Researcher: A phenylalanine on a helix is the lone aromatic residue at this site on a glyoxalase/fosfomycin resistance/dioxygenase domain-containing protein from Actinomycetes.

The target sequence is: MTERLRIEFFPSDVDRSVAFYELLGFEVTGRSVGPPAYASVKLGDVRIGLCEAAPVDPAARTLPVGTEIVIEVDDVKQRRDEFVGRVVVLAADLVEREWGLSDFRVTDPDGYYLRFTSHR

The starting minibinder, 66 residues long, is: NLVEEVKKAKNAIEVIKILKKAFSPKDAQEVYIFIYMLVKKGVSPEEIVKLVKEKVEEVRKEEAAQ

How do they meet?

Modeller: Every structure and binding outcome here comes from computation rather than measurement. The binder's third helix lies against the target helix carrying that phenylalanine, Phe20, along with Ala19, Glu22 and Leu23. Its second helix meets the target around Arg86 and the loop residue Val87.

Researcher: The first step is D27E/Y32F/S44D. Binder Tyr32 rests on target Leu23 and Val87, while the other two lack steady contacts. What is the consequence for engagement?

Modeller: Probably no change, so the starting design stays. Phe32 keeps both contacts, suggesting that the ring can serve here without its hydroxyl.

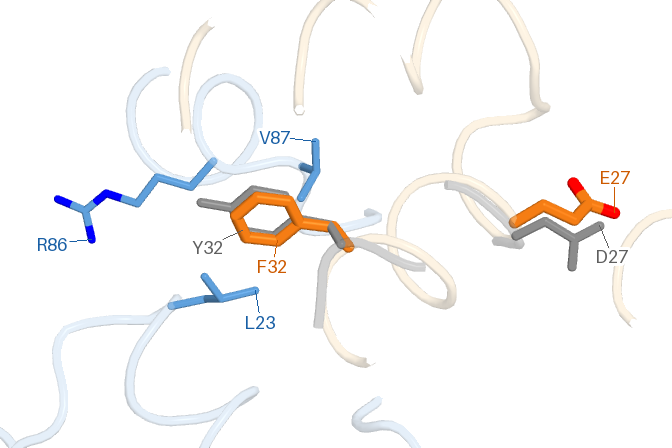
Y32F and D27E are shown with target Leu23, Arg86 and Val87, with old side chains gray, new ones orange and target residues blue. These views use one predicted model apiece and draw its polar contacts as dashes; the discussion ignores those that don't recur across predictions.

Researcher: Evaluate K20R/S24G/R60K. Of these, only binder Lys20 touches the target, at Val87 and through a hydrogen bond to the Val84 backbone.

Modeller: A far better binder in the prediction, and now the best design so far. Arg20 only grazes target Val87, but binder Ile13 gains target Arg86, and binder Lys17 reaches Val87 and bonds to the Gly85 backbone. Some other packing on target Leu23 and Arg86 is lost. The binder may sit differently, though no single change can take the credit.

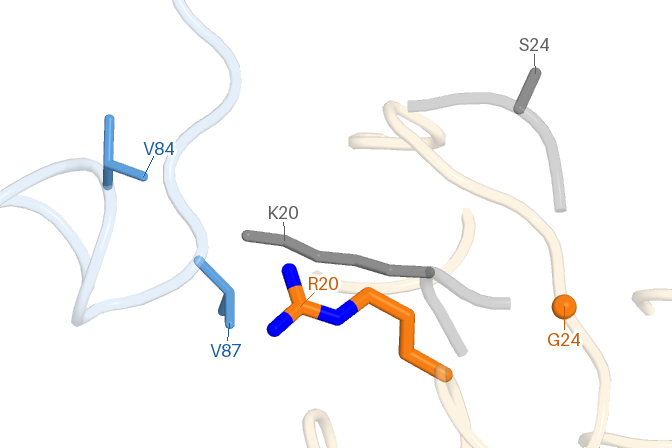
K20R and S24G are shown with target Val84 and Val87.

Researcher: Is R20K/F23Y/A28V an upgrade? Binder Arg20 and Ala28 just brush target Val87 and Val89, respectively, and Phe23 has no steady contact.

Modeller: No, it is a predicted sideways move and is not kept. Val28 still just brushes Val89, Lys20 has no steady partner, and binder Gln29 switches its backbone hydrogen bond from target Val89 to Thr107. Since lysine returns at no apparent cost, arginine alone probably does not explain the previous gain.

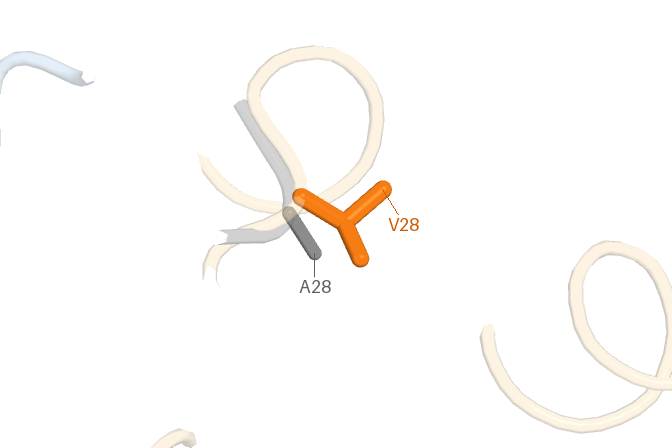
A28V is shown, with no target residue close enough to draw.

Researcher: Binder Asp27 touches target Val89, and binder Met37 lies on Asp15, Arg16 and Ala19. Binder Tyr36 covers target Ala19, Glu22 and Leu23, hydrogen bonding to the glutamate. What happens with D27F/Y36M/M37E?

Modeller: Predicted binding gets far weaker, with no reliable placement of the binder. Losing the tyrosine's bond and putting a negative charge near target Asp15 are both plausible causes.

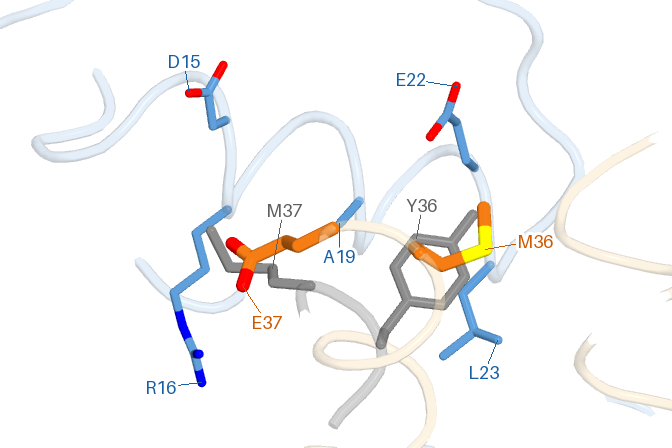
Y36M and M37E are shown with target Asp15, Arg16, Ala19, Glu22 and Leu23.

Researcher: Does Y32N/Y36L enhance affinity? It replaces that same Tyr36 and binder Tyr32, which now sits on target Val87 and Val89.

Modeller: No, computed affinity is greatly diminished. Asn32 bonds to the target's Val87 backbone, while Leu36 keeps Ala19 and Leu23 but loses Glu22. The new bond apparently cannot make up for what the two tyrosines provide.

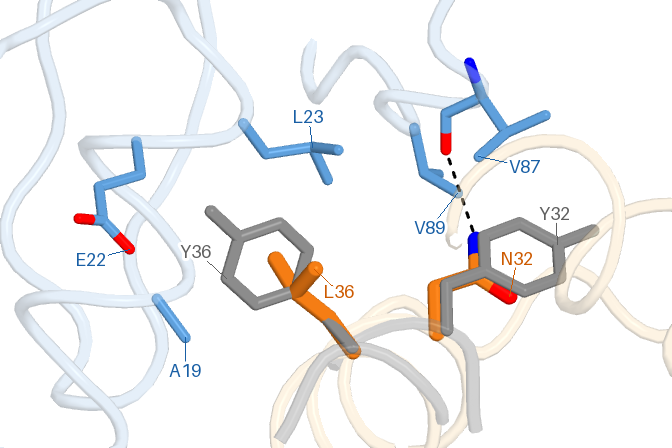
Y36L and Y32N are shown with target Ala19, Glu22, Leu23, Val87 and Val89.

Researcher: I'm deciding whether to order I16M/E57K. Binder Ile16 touches target Val87, and Glu57 has no steady contact. Is it better or worse?

Modeller: Better; modelled binding improves, making this the best design so far. Met16 spans target Leu23 and Val87, plausibly because an unbranched, flexible side chain reaches farther, though Lys57 may contribute. Binder Arg20 settles on target Val87, binder Gln29 moves its bond from Val89 to Thr107, and binder Asp27 leaves Val89.

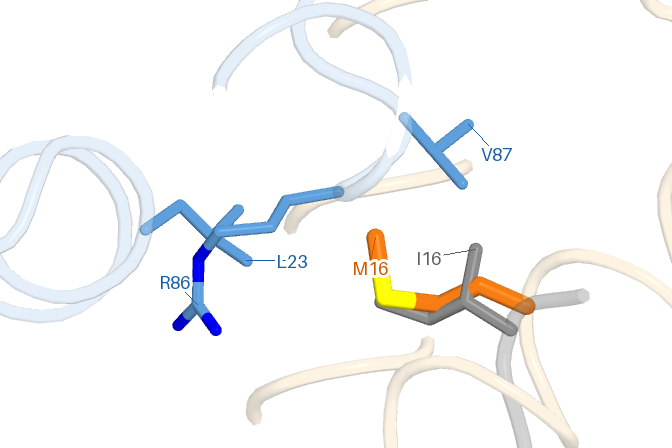
I16M is shown with target Leu23, Arg86 and Val87.

Researcher: Predict the consequence of Q29V/Y36S. Besides its backbone bond, binder Gln29 lies against target Phe20 and Val89, while binder Tyr36 still holds Ala19, Glu22 and Leu23.

Modeller: Probably much weaker engagement. No dependable complex emerges. Both replacements are shorter, so they may fall short of the surfaces that the originals reach.

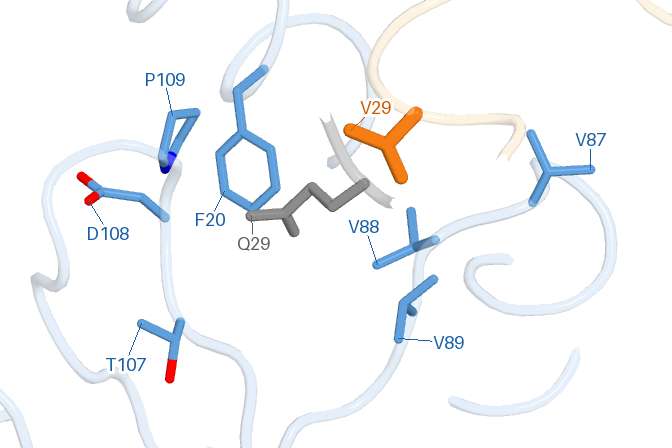
Q29V is shown with target Phe20, Val89, Thr107 and their neighbours.

Researcher: Is R20W/Q29V/I33F better, worse or equivalent? Along with Gln29, it replaces binder Arg20, on target Val87, and binder Ile33, on target Phe20 and Pro109.

Modeller: A far worse binder by prediction, with its position uncertain. Valine's side chain cannot hydrogen bond, and the added rings may crowd the interface, but these effects cannot be separated.

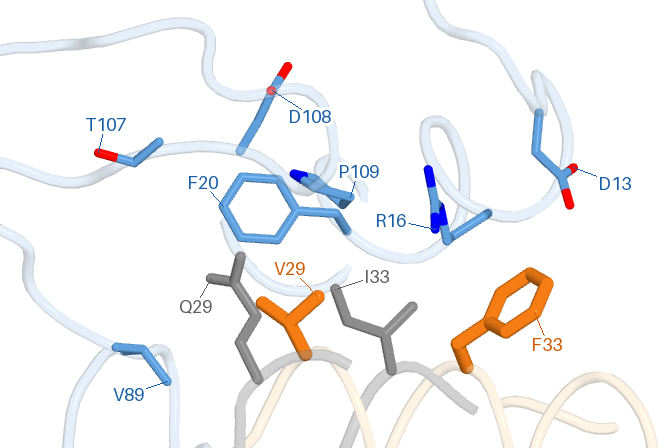
Q29V and I33F are shown with target residues including Arg16, Phe20, Val89, Thr107 and Pro109.

Researcher: Is Q29V/Y36V an upgrade? These binder positions currently bond to target Thr107 and Glu22.

Modeller: No, it is a large predicted downgrade, without a trustworthy binding arrangement. Valines are hydrophobic, but they probably lack the reach and polar ends that this pair supplies.

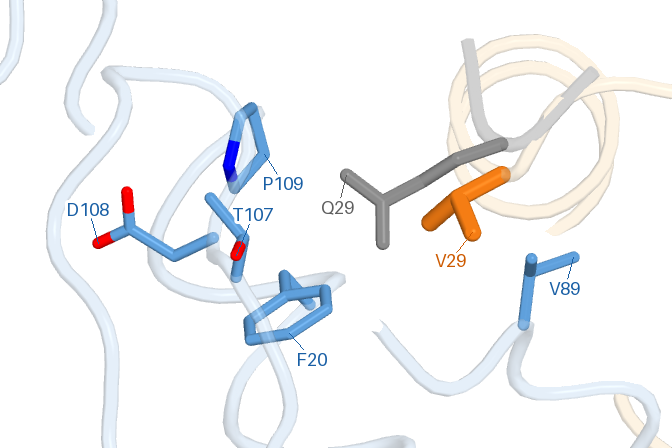
Q29V is shown with target Phe20, Val89, Thr107, Asp108 and Pro109.

Researcher: What happens with I13A/K17I/Y36L? Binder Ile13 touches target Arg86, Lys17 meets target Gly85 and Val87, and Tyr36 covers the target helix around Glu22.

Modeller: Binding is expected to get much weaker, and the binder finds no convincing placement. Trimming side chains on both contacting helices may remove too much support at once.

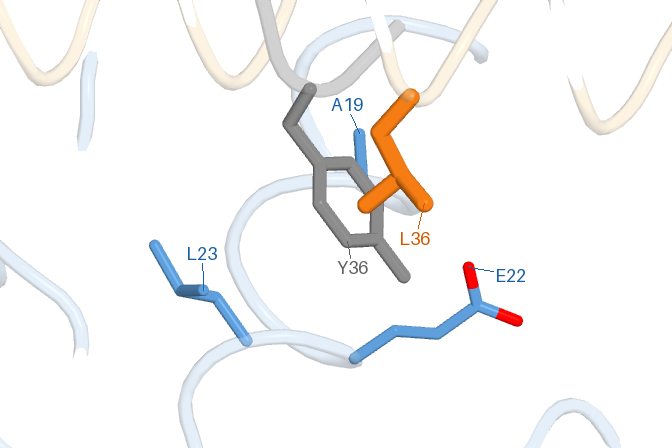
Y36L is shown with target Ala19, Glu22 and Leu23.

Researcher: Does K17W/Q29W show enhanced affinity? Binder Lys17 and Gln29 bond to the target backbone at Gly85 and Thr107.

Modeller: No, predicted affinity is sharply diminished. Trp17 keeps the bond and lies against target Gly85 and Val87. Trp29 touches target Phe20, Val88 and Val89 but loses the Thr107 bond, and binder Arg20 leaves Val87. Extra bulk seems a poor trade for the original fit.

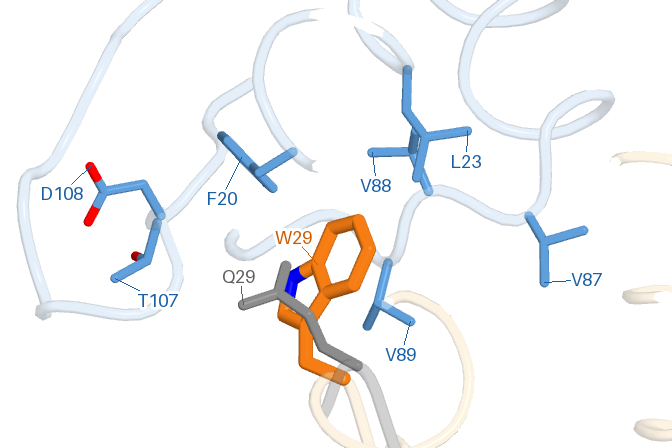
Q29W is shown with target residues including Phe20, Val88, Val89 and Thr107.

Researcher: Suppose I order K17L/Q29L, replacing the same two backbone-bonding residues. Does it bind better or worse?

Modeller: Worse; modelled binding drops steeply. Leu17 keeps only target Val87, and Leu29 only target Phe20. Both hydrogen bonds vanish, which suggests that hydrophobic contact alone is insufficient for this pair.

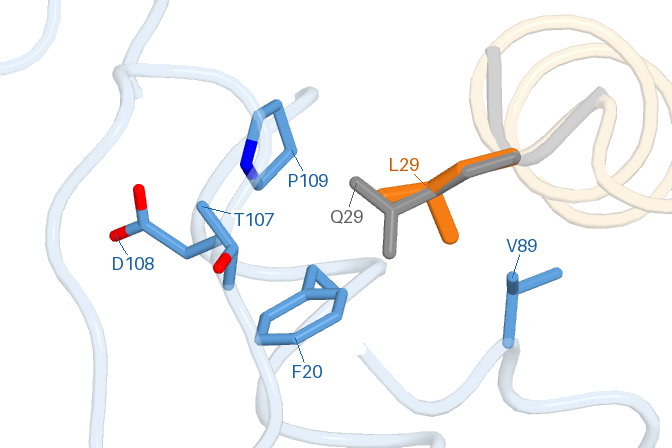
Q29L is shown with target Phe20, Val89, Thr107, Asp108 and Pro109.

Researcher: What does M16Q/R20M mean for engagement? Both binder residues touch target Val87, and Met16 also reaches Leu23.

Modeller: Probably far weaker engagement. Gln16 retains only Val87, which Met20 hardly reaches. Binder Gln29 loses its packing on target Phe20 and Val89, although binder Lys40 gains a salt bridge to target Glu22. A polar amide may suit the patch around Leu23 poorly, but either change could be responsible.

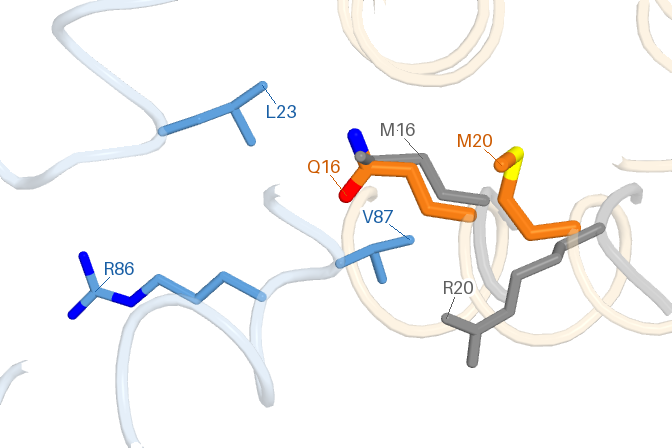
M16Q and R20M are shown with target Leu23, Arg86 and Val87.

Researcher: Evaluate N1D/A9G/M16I. Binder Asn1 and Ala9 are loop residues without steady target contacts, while Met16 spans target Leu23 and Val87.

Modeller: A far worse binder, as computed, with no reliable docking. Contacts do not explain so large a fall, since earlier designs accommodate Ile16. Glycine might loosen the binder's fold, but that is a guess.

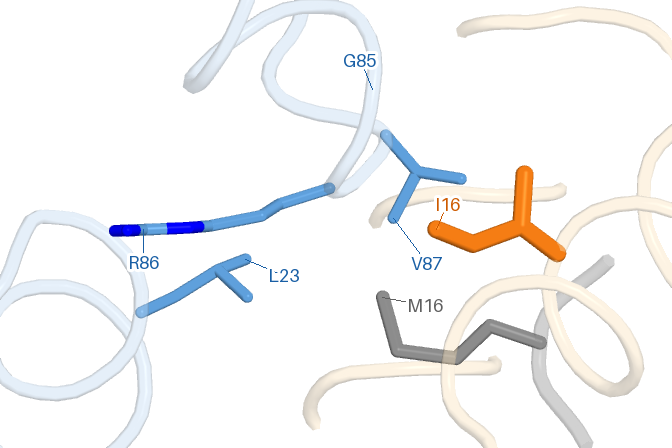
M16I is shown with target Leu23, Gly85, Arg86 and Val87.

Researcher: Is M16F/K17V/M37Q an upgrade? Binder Met16 and Lys17 share target Val87, and Met37 lies on target Asp15, Arg16 and Ala19.

Modeller: No, a major downgrade is predicted, and the complex is uncertain. A rigid ring at position 16, a short branched residue at 17 or added polarity at 37 could each disturb the fit.

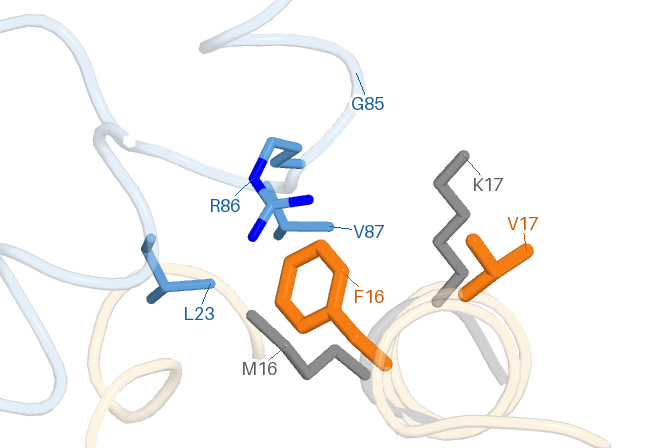
M16F and K17V, laid onto the earlier design's pose, are shown with target Leu23, Gly85, Arg86 and Val87.

Researcher: What happens if we go with I33Y/Y36F? Binder Ile33 contacts target Phe20 and Pro109, and Tyr36 bonds to target Glu22.

Modeller: Predicted binding gets much weaker, leaving no credible arrangement to inspect. Phe36 lacks the hydroxyl for that bond, and Tyr33 may be too large for its space. Either could account for the result.

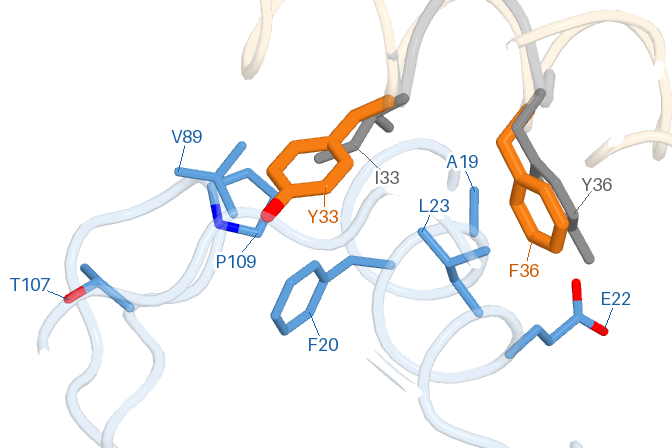
I33Y and Y36F are shown with target residues including Phe20, Glu22, Leu23 and Pro109.

Researcher: Does Y32L/Y36V enhance affinity? Binder Tyr32 covers target Val87 and Val89, and Tyr36 covers target Ala19, Glu22 and Leu23.

Modeller: No, expected affinity is greatly diminished. Leu32 touches target Leu23 instead, and Val36 keeps only Ala19. Binder Met16 loses Leu23 and binder Met37 loses Ala19. A new salt bridge from binder Lys40 to target Glu22 apparently cannot offset those losses.

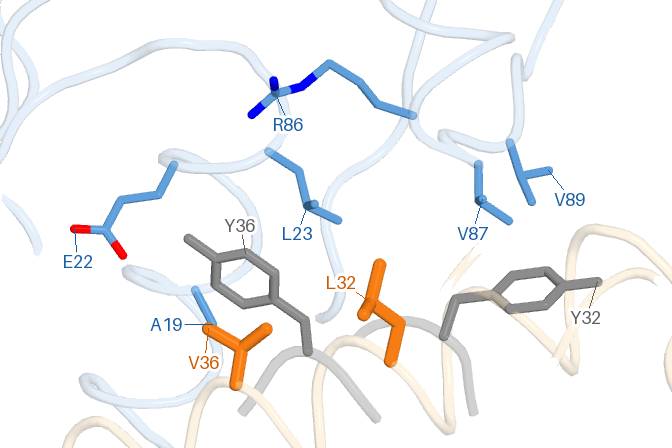
Y36V and Y32L are shown with target Ala19, Glu22, Leu23, Arg86, Val87 and Val89.

Researcher: Which design is best overall?

Modeller: The one carrying K20R/S24G/R60K and I16M/E57K. It is predicted to bind far better than the start, with a confidently modelled interface.

Its sequence is: NLVEEVKKAKNAIEVMKILRKAFGPKDAQEVYIFIYMLVKKGVSPEEIVKLVKEKVKEVKKEEAAQ

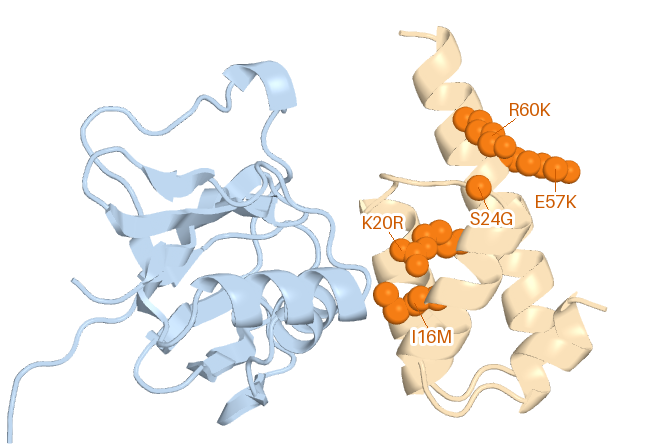
The whole final complex is shown with the target pale blue, the binder pale orange and side chains that differ from the start as orange spheres.

Researcher: What does this target want from a binder?

Modeller: The predictions favor hydrophobic cover over target Phe20, Leu23, Val87 and Val89, with hydrogen bonds around it. Because the changes come in groups, each position's preference is an inference.

On the binder's second helix, they favor Ile13 against target Arg86, a flexible hydrophobic Met16 across Leu23 and Val87, and long side chains such as Lys17 and Arg20 beside Val87. On the third, they favor Gln29 for both packing and a backbone bond, an aromatic ring at 32, a compact Ile33 against target Phe20 and Pro109, Tyr36 bonded to target Glu22, and Met37 along the target helix.

They argue most consistently against replacing binder Gln29 or Tyr36, since every variant that does so fares far worse. Rings at 33 and polar residues at 16 or 37 also look unfavorable, and a salt bridge from binder Lys40 appears to be no substitute for lost packing.